Engineer: The target is methylated-DNA-protein-cysteine methyltransferase-like protein from Pseudomonas, possibly one domain of it.

Target sequence: MPTRQPDYSPPLADGDPQARRDALYLALAQVPPGKVVTYGELAAMAGLGRAARWVGRTLGQLPDGTALPWHRVVAAGGRLSMAADSPSGVEQRARLRVEGVLSHNGRVDIRRHGWRPLEHEA

Starting antibody, HC then LC, each numbered sequentially along its own chain: VH: QVQLVQSGAEVKKPGASVKVSCRASGYTFDDSVVSWVRQAPGQGLEWMGWIFPDVGFADYSQKLQGRVTMTTDTSTNTVYMELRTLQSDDTAVYYCARDVRTEVLADLGYTMAVWGQGTTVTVSS VL: DVVMTQSPLSLPVTLGQPASISCRSSQSLLTAIGKTLLNWFQQGPGQSPRRLIYKASNRASGVPDRFSGSGSGTDFTLKISRVEAEDVGVYYCMQNAKIPFTFGGGTKVEIK

Every structure here, and every effect on binding, is computed from a structure prediction model's scoring of the interface; nothing is measured.

The first variant carries HC A106R, in CDR-H3. What happens?

Analyst: Computed binding goes up, and this variant becomes the current lead. In the starting design, the backbone of HC Ala106 hydrogen-bonds to target Ser88. In a shifted pose, the Arg106 side chain reaches the backbone of target Leu59 and packs on target Trp70, while its backbone pairs with that of target Leu62. A likely reason is reach: arginine is long and polar where alanine is a stub. The shift also brings HC Arg101 against target Gly65 and HC Leu105 against target Gln61.

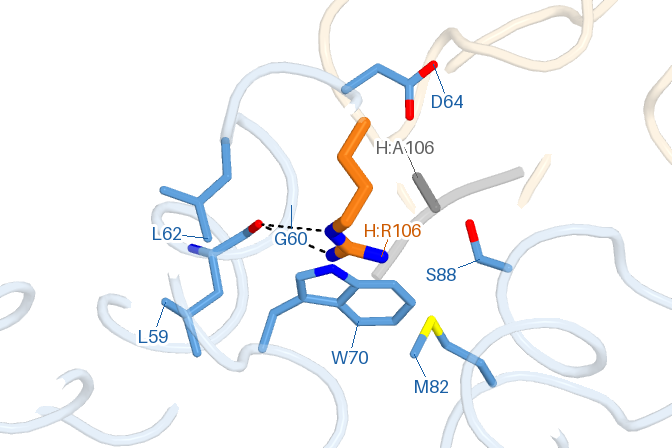
HC A106R with target Leu59, Gly60, Leu62, Asp64, Trp70, Met82 and Ser88; the old side chain is gray, the new one orange and the target blue, with the old binder laid onto the new pose. Only one of the repeated predictions is pictured each time, with dashes for its possible hydrogen bonds; the description keeps to bonds found in a majority of the models.

Engineer: Now E103G, also in CDR-H3 of HC. How does it compare with the current lead?

Analyst: The predicted effect is neutral, so the lead stays as it is. HC Glu103 has no steady contact with the target, and neither does Gly103. Some neighboring contacts disappear, including those of HC Arg101 with target Gly65 and HC Asp107 with target Gly60. The score hardly responds, which suggests that those contacts contribute little in this pose.

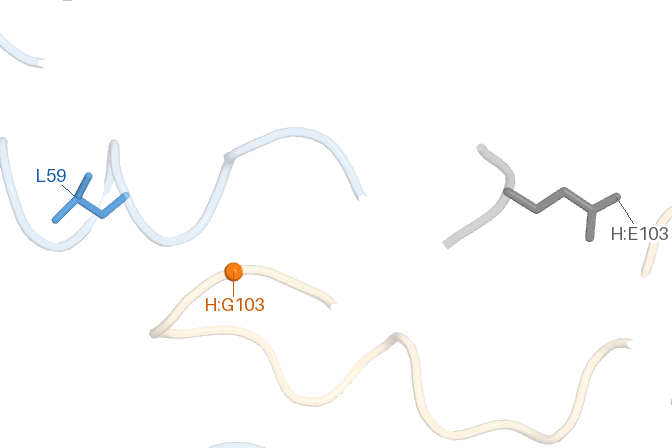
HC E103G near target Leu59, with the old binder laid onto the new pose.

Engineer: What does R101L do, in the same HC loop?

Analyst: It is predicted to diminish binding, and the mutation is dropped. HC Arg101 packs on target Gly65 in the current lead; Leu101 packs on target Asp64 instead. The probable problem is polarity, since a greasy, uncharged side chain offers nothing to an acidic one, whereas arginine at least carries the opposite charge.

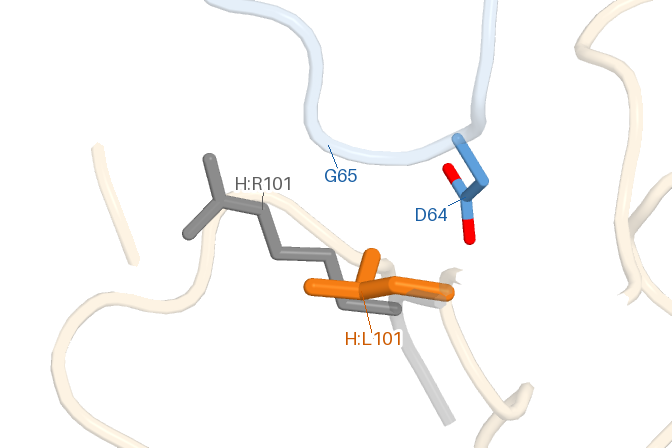
HC R101L with target Asp64 and Gly65.

Engineer: And Y110M, at the far end of CDR-H3?

Analyst: Predicted affinity decreases sharply, so Tyr110 stays. In the current lead, this HC tyrosine packs on target Pro87 and Ser88 and hydrogen-bonds to target Glu91. With Met110 the model finds no reliable placement, so there are no new contacts to compare. Methionine is greasy enough to pack, but it has no hydroxyl for Glu91, which may be what costs it.

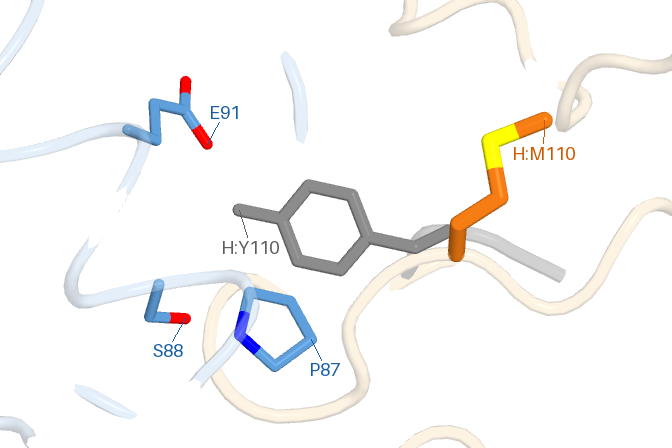
HC Y110M with target Pro87, Ser88 and Glu91.

Engineer: The next variant combines three HC mutations: D54N in CDR-H2 with D99S + Y110F in CDR-H3. Does the combination help?

Analyst: No, it is far inferior by the score, and none of the three is kept. HC Asp54 forms a salt bridge with target Arg95, which neutral asparagine cannot do. HC Asp99 sits near target Asp64, a like charge that serine would remove. Phe110 keeps the aromatic ring of Tyr110 but loses the hydroxyl. The pose is again unreliable, and the blame can't be divided among the three, though the lost charge at 54 and the lost hydroxyl at 110 are both plausible causes.

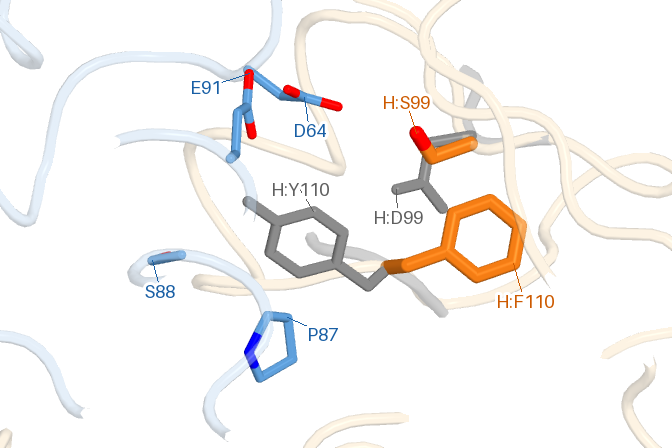
HC Y110F and D99S with target Asp64, Pro87, Ser88 and Glu91, the variant laid onto the earlier design's pose.

Engineer: Moving to CDR-H1 of HC, what about D31T?

Analyst: Computed binding goes up, and the variant carrying Thr31 is the new current lead. HC Asp31 only packs on target Gly65. Thr31 keeps that packing, adds a hydrogen bond from its side chain to the backbone of Gly65, and makes another from its own backbone to target Arg95. Removing a negative charge close to target Asp64 may help too. HC Arg101 loses its packing on Gly65, evidently at no net cost.

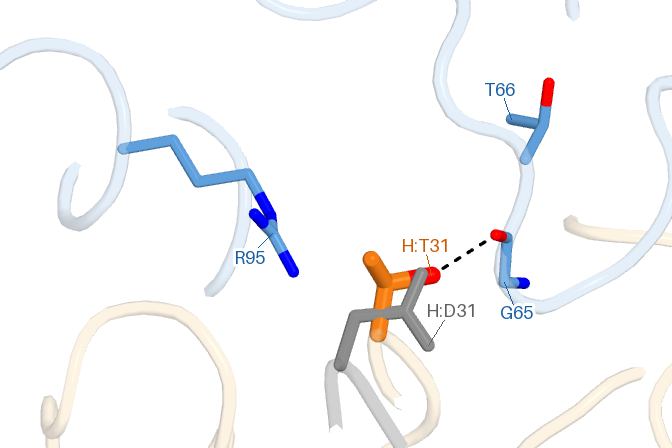
HC D31T with target Gly65, Thr66 and Arg95.

Engineer: F52L comes next, in CDR-H2 of HC. Is the aromatic ring needed there?

Analyst: Apparently not: the score is essentially unchanged, and the current lead keeps Phe52. The phenylalanine packs on target Glu91, and Leu52 packs on both Glu91 and Arg95. The pose shifts, and contacts around target Asp64 to Thr66 are traded rather than simply gained. One greasy side chain seems able to stand in for another here.

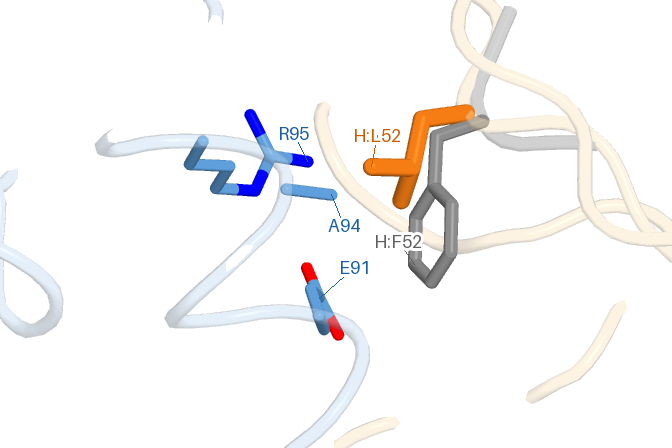
HC F52L with target Glu91, Ala94 and Arg95.

Engineer: Back in CDR-H3 of HC, how does V104H fare?

Analyst: Binding is predicted to hold level, and the mutation isn't adopted. The backbone of HC Val104 pairs with that of target Asp64. His104 has only loose contact with target Pro63 and Asp64. Losing a hydrogen bond without a penalty is something the contacts don't explain.

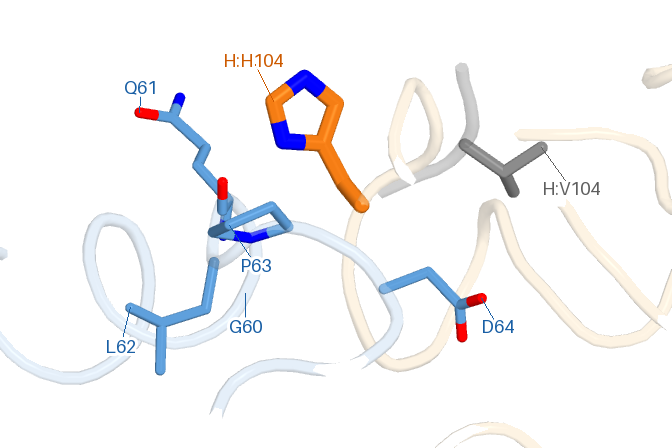
HC V104H with target Gly60, Gln61, Leu62, Pro63 and Asp64, the old binder laid onto the new pose.

Engineer: Here is a variant across both chains: HC R106W + Y110L in CDR-H3, with LC K98L in CDR-L3. What is the verdict?

Analyst: Predicted affinity decreases heavily, and the current lead is untouched. HC Arg106 packs on target Leu62 and Trp70, HC Tyr110 packs on target Pro87 and bonds to target Glu91, and LC Lys98 forms a salt bridge with target Asp85. Leucine can replace neither the hydroxyl at 110 nor the positive charge at 98, so either loss could be responsible. The model settles on no dependable pose, and the trio can't be untangled.

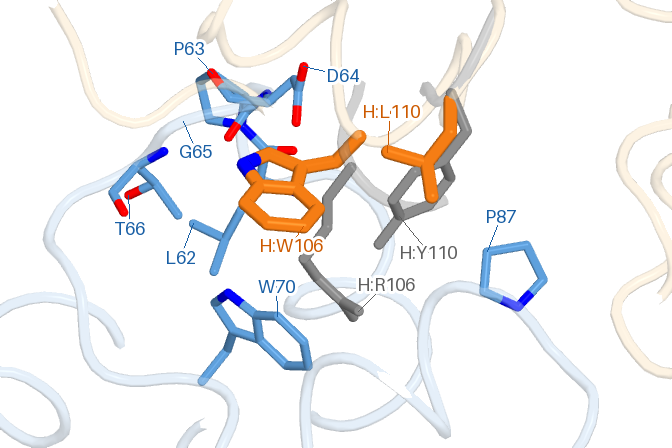
HC R106W and Y110L with target Leu62, Pro63, Asp64, Gly65, Thr66, Trp70 and Pro87, the variant laid onto the earlier design's pose.

Engineer: Position 31 of HC again, this time T31I. Does a greasier side chain suit it?

Analyst: It is inferior by the score, and Thr31 remains. The threonine's hydrogen bonds to target Gly65 and Arg95 vanish, and Ile31 makes no steady contact at all. Isoleucine is of similar bulk but has no hydroxyl, so lost polarity is the likely reason. HC Ser32 also loses a hydrogen bond to target Asp64, while HC Arg101 regains its packing on Gly65.

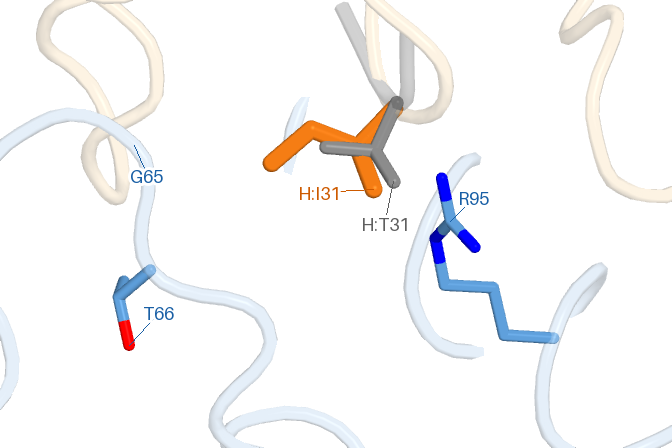
HC T31I with target Gly65, Thr66 and Arg95.

Engineer: Now three HC mutations together in CDR-H3: V100A + L105G + L108G. What does trimming the loop do?

Analyst: The predicted effect is positive, and this variant takes over as the current lead. HC Val100 and Leu108 had no steady contact, and Leu105 packed on target Gln61. Ala100 now grazes target Asp64, Gly105 lies loosely along target Gly60 to Asp64, and Gly108 still touches nothing. Smaller residues may let the loop settle better, with HC Thr31 now also bonding through its side chain to the backbone of target Thr66. Which of the three matters is unknown.

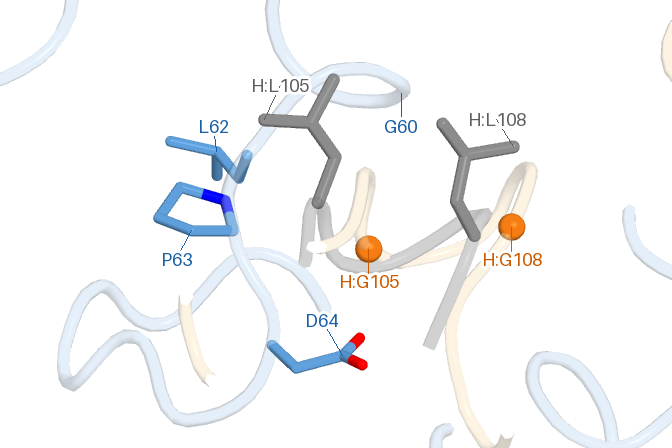
HC L105G and L108G with target Gly60, Leu62, Pro63 and Asp64, the old binder laid onto the new pose.

Engineer: Another mixed variant: HC T31Y in CDR-H1 and D59Y by CDR-H2, plus LC K98N. How does it score?

Analyst: Computed binding goes down by a wide margin, and all three are rejected. Tyr31 packs on target Gly65 and Ala67 but loses the hydrogen bonds of Thr31. HC Tyr59 gains packing on target Val90, where Asp59 made only slight contact. LC Asn98 just grazes target Asp85 and Pro87, without the salt bridge of Lys98. Losses at 31 and 98 probably outweigh the added packing, but their shares can't be separated.

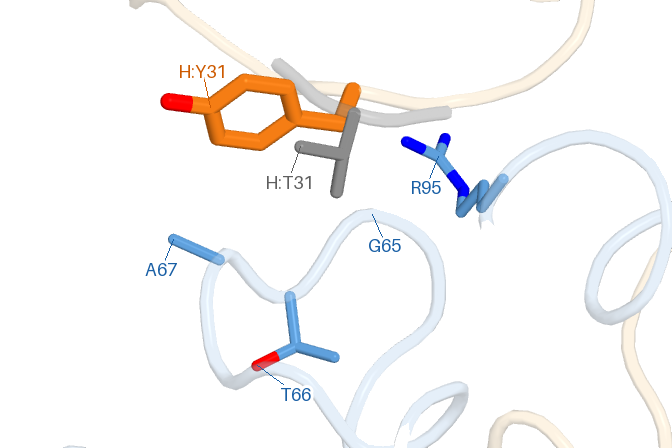
HC T31Y with target Gly65, Thr66, Ala67 and Arg95.

Engineer: What about I99L in CDR-L3 of LC?

Analyst: There is no real change in the score, so Ile99 stays. Both residues pair backbone to backbone with target Asp85 and pack on target Pro87; Leu99 also reaches target Val90. The two side chains are alike in size and greasiness, which fits the flat result.

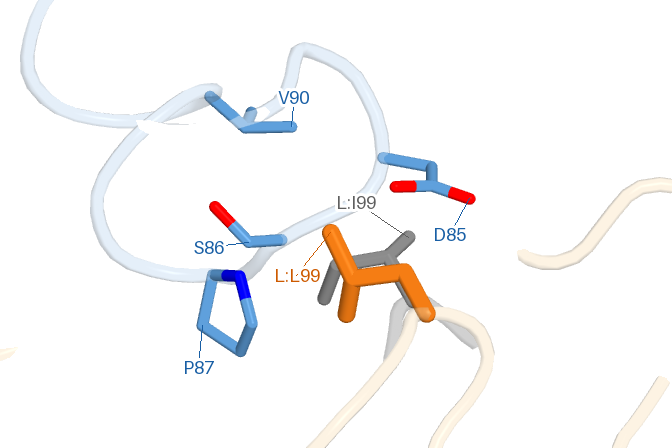
LC I99L with target Asp85, Ser86, Pro87 and Val90.

Engineer: Then HC F57R in CDR-H2 and R106W in CDR-H3, with LC A97N. Do they add up to anything?

Analyst: The net predicted effect is close to nil, and the current lead stands. HC Arg57 packs on target Val90 and Ala94 just as Phe57 does. Trp106 spreads over target Tyr39, Leu59, Trp70 and Met82, a broad aromatic contact, where Arg106 packs on Trp70. LC Asn97 touches the target as lightly as Ala97. Meanwhile HC Thr31 loses its bonds to target Gly65 and Thr66, which may offset the gains.

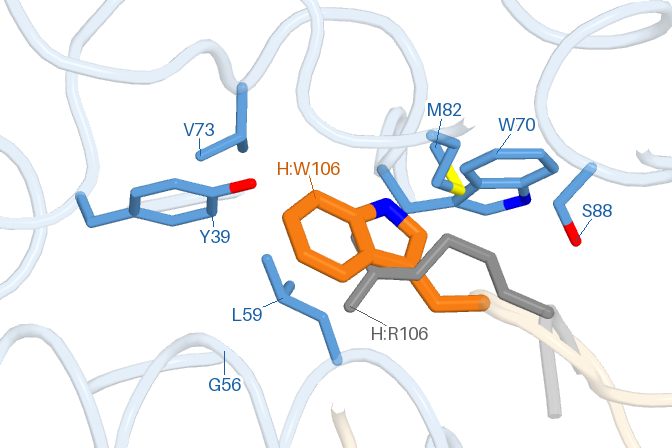
HC R106W with target Tyr39, Gly56, Leu59, Trp70, Val73, Met82 and Ser88.

Engineer: And S32T, next to Thr31 in HC?

Analyst: The score barely registers it, and Ser32 is retained. The serine lies loosely against target Asp64 and Gly65; the threonine's side chain hydrogen-bonds to the backbone of Gly65. Both carry a hydroxyl, so the swap is mild, and the extra bond brings no visible benefit.

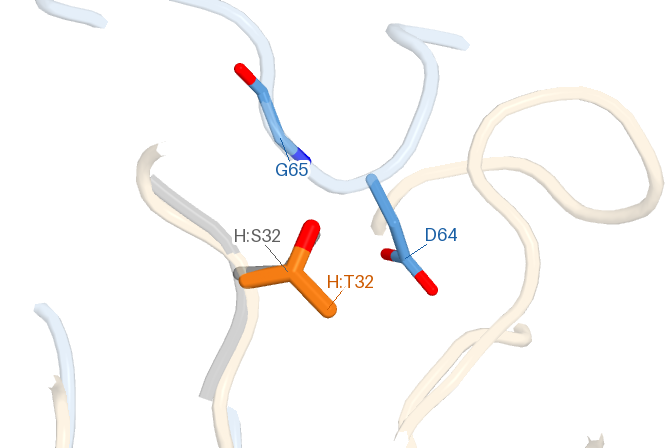
HC S32T with target Asp64 and Gly65.

Engineer: G105D puts a side chain back at one of the trimmed HC positions. What follows?

Analyst: Predicted binding is about the same, and Gly105 is kept. The glycine brushes target Gly60 to Asp64; Asp105 packs on target Gln61, and HC Val104 now packs on Asp64. An added negative charge near target Asp64 is hardly ideal, which may cancel what the new packing offers.

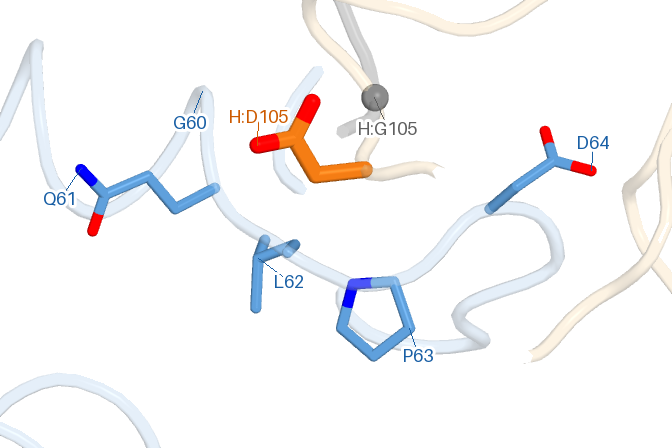
HC G105D with target Gly60, Gln61, Leu62, Pro63 and Asp64.

Engineer: So which design is the overall best?

Analyst: The variant with HC D31T + V100A + A106R + L105G + L108G. It is predicted to bind far better than the starting antibody, with a confident modelled interface.

Final design, HC then LC: VH: QVQLVQSGAEVKKPGASVKVSCRASGYTFDTSVVSWVRQAPGQGLEWMGWIFPDVGFADYSQKLQGRVTMTTDTSTNTVYMELRTLQSDDTAVYYCARDARTEVGRDGGYTMAVWGQGTTVTVSS VL: DVVMTQSPLSLPVTLGQPASISCRSSQSLLTAIGKTLLNWFQQGPGQSPRRLIYKASNRASGVPDRFSGSGSGTDFTLKISRVEAEDVGVYYCMQNAKIPFTFGGGTKVEIK

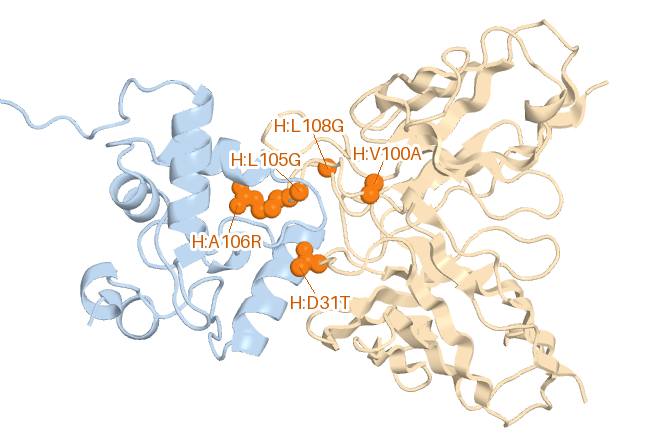
The whole final complex, with the target pale blue, the binder pale orange and the side chains that differ from the start shown as orange spheres.

Engineer: What does this target want from a binder?

Analyst: The predictions favor a greasy patch ringed by a few well-placed polar contacts. On the target, the patch centers on Pro87 and Val90. HC Trp50 and Phe57 and LC Ile99 and Phe101 pack there, and HC Val55 packs on nearby Val98. Trp50, Val55 and Phe101 were never varied, so their importance is read from contacts alone. Leucine does as well at HC 52 and LC 99, so those positions seem to need greasy bulk rather than one exact shape.

HC 110 should stay tyrosine, which packs on Pro87 and bonds to Glu91. Methionine alone is far worse there, and phenylalanine and leucine fail in combinations. Opposite charges also look worth keeping: HC Asp54 for target Arg95, and LC Lys98 for target Asp85. Every variant that loses either one falls steeply, though always alongside other mutations.

Around target Asp64 to Thr66, HC 31 favors a small side chain with a hydroxyl. Threonine beats both aspartate and isoleucine, and tyrosine does poorly in a mixed variant. At HC 106, arginine beats alanine by reaching Leu59 and Trp70; tryptophan may also serve, since one combination containing it holds level. Small residues at HC 100, 105 and 108 are favored as a set, though 105 tolerates aspartate.

Avoid leucine at HC 101, greasy replacements at 31, and anything that strips the hydroxyl from 110. Be wary, too, of adding negative charge near Asp64: HC Asp99 already sits close to it, and whether replacing that residue alone would help remains untested.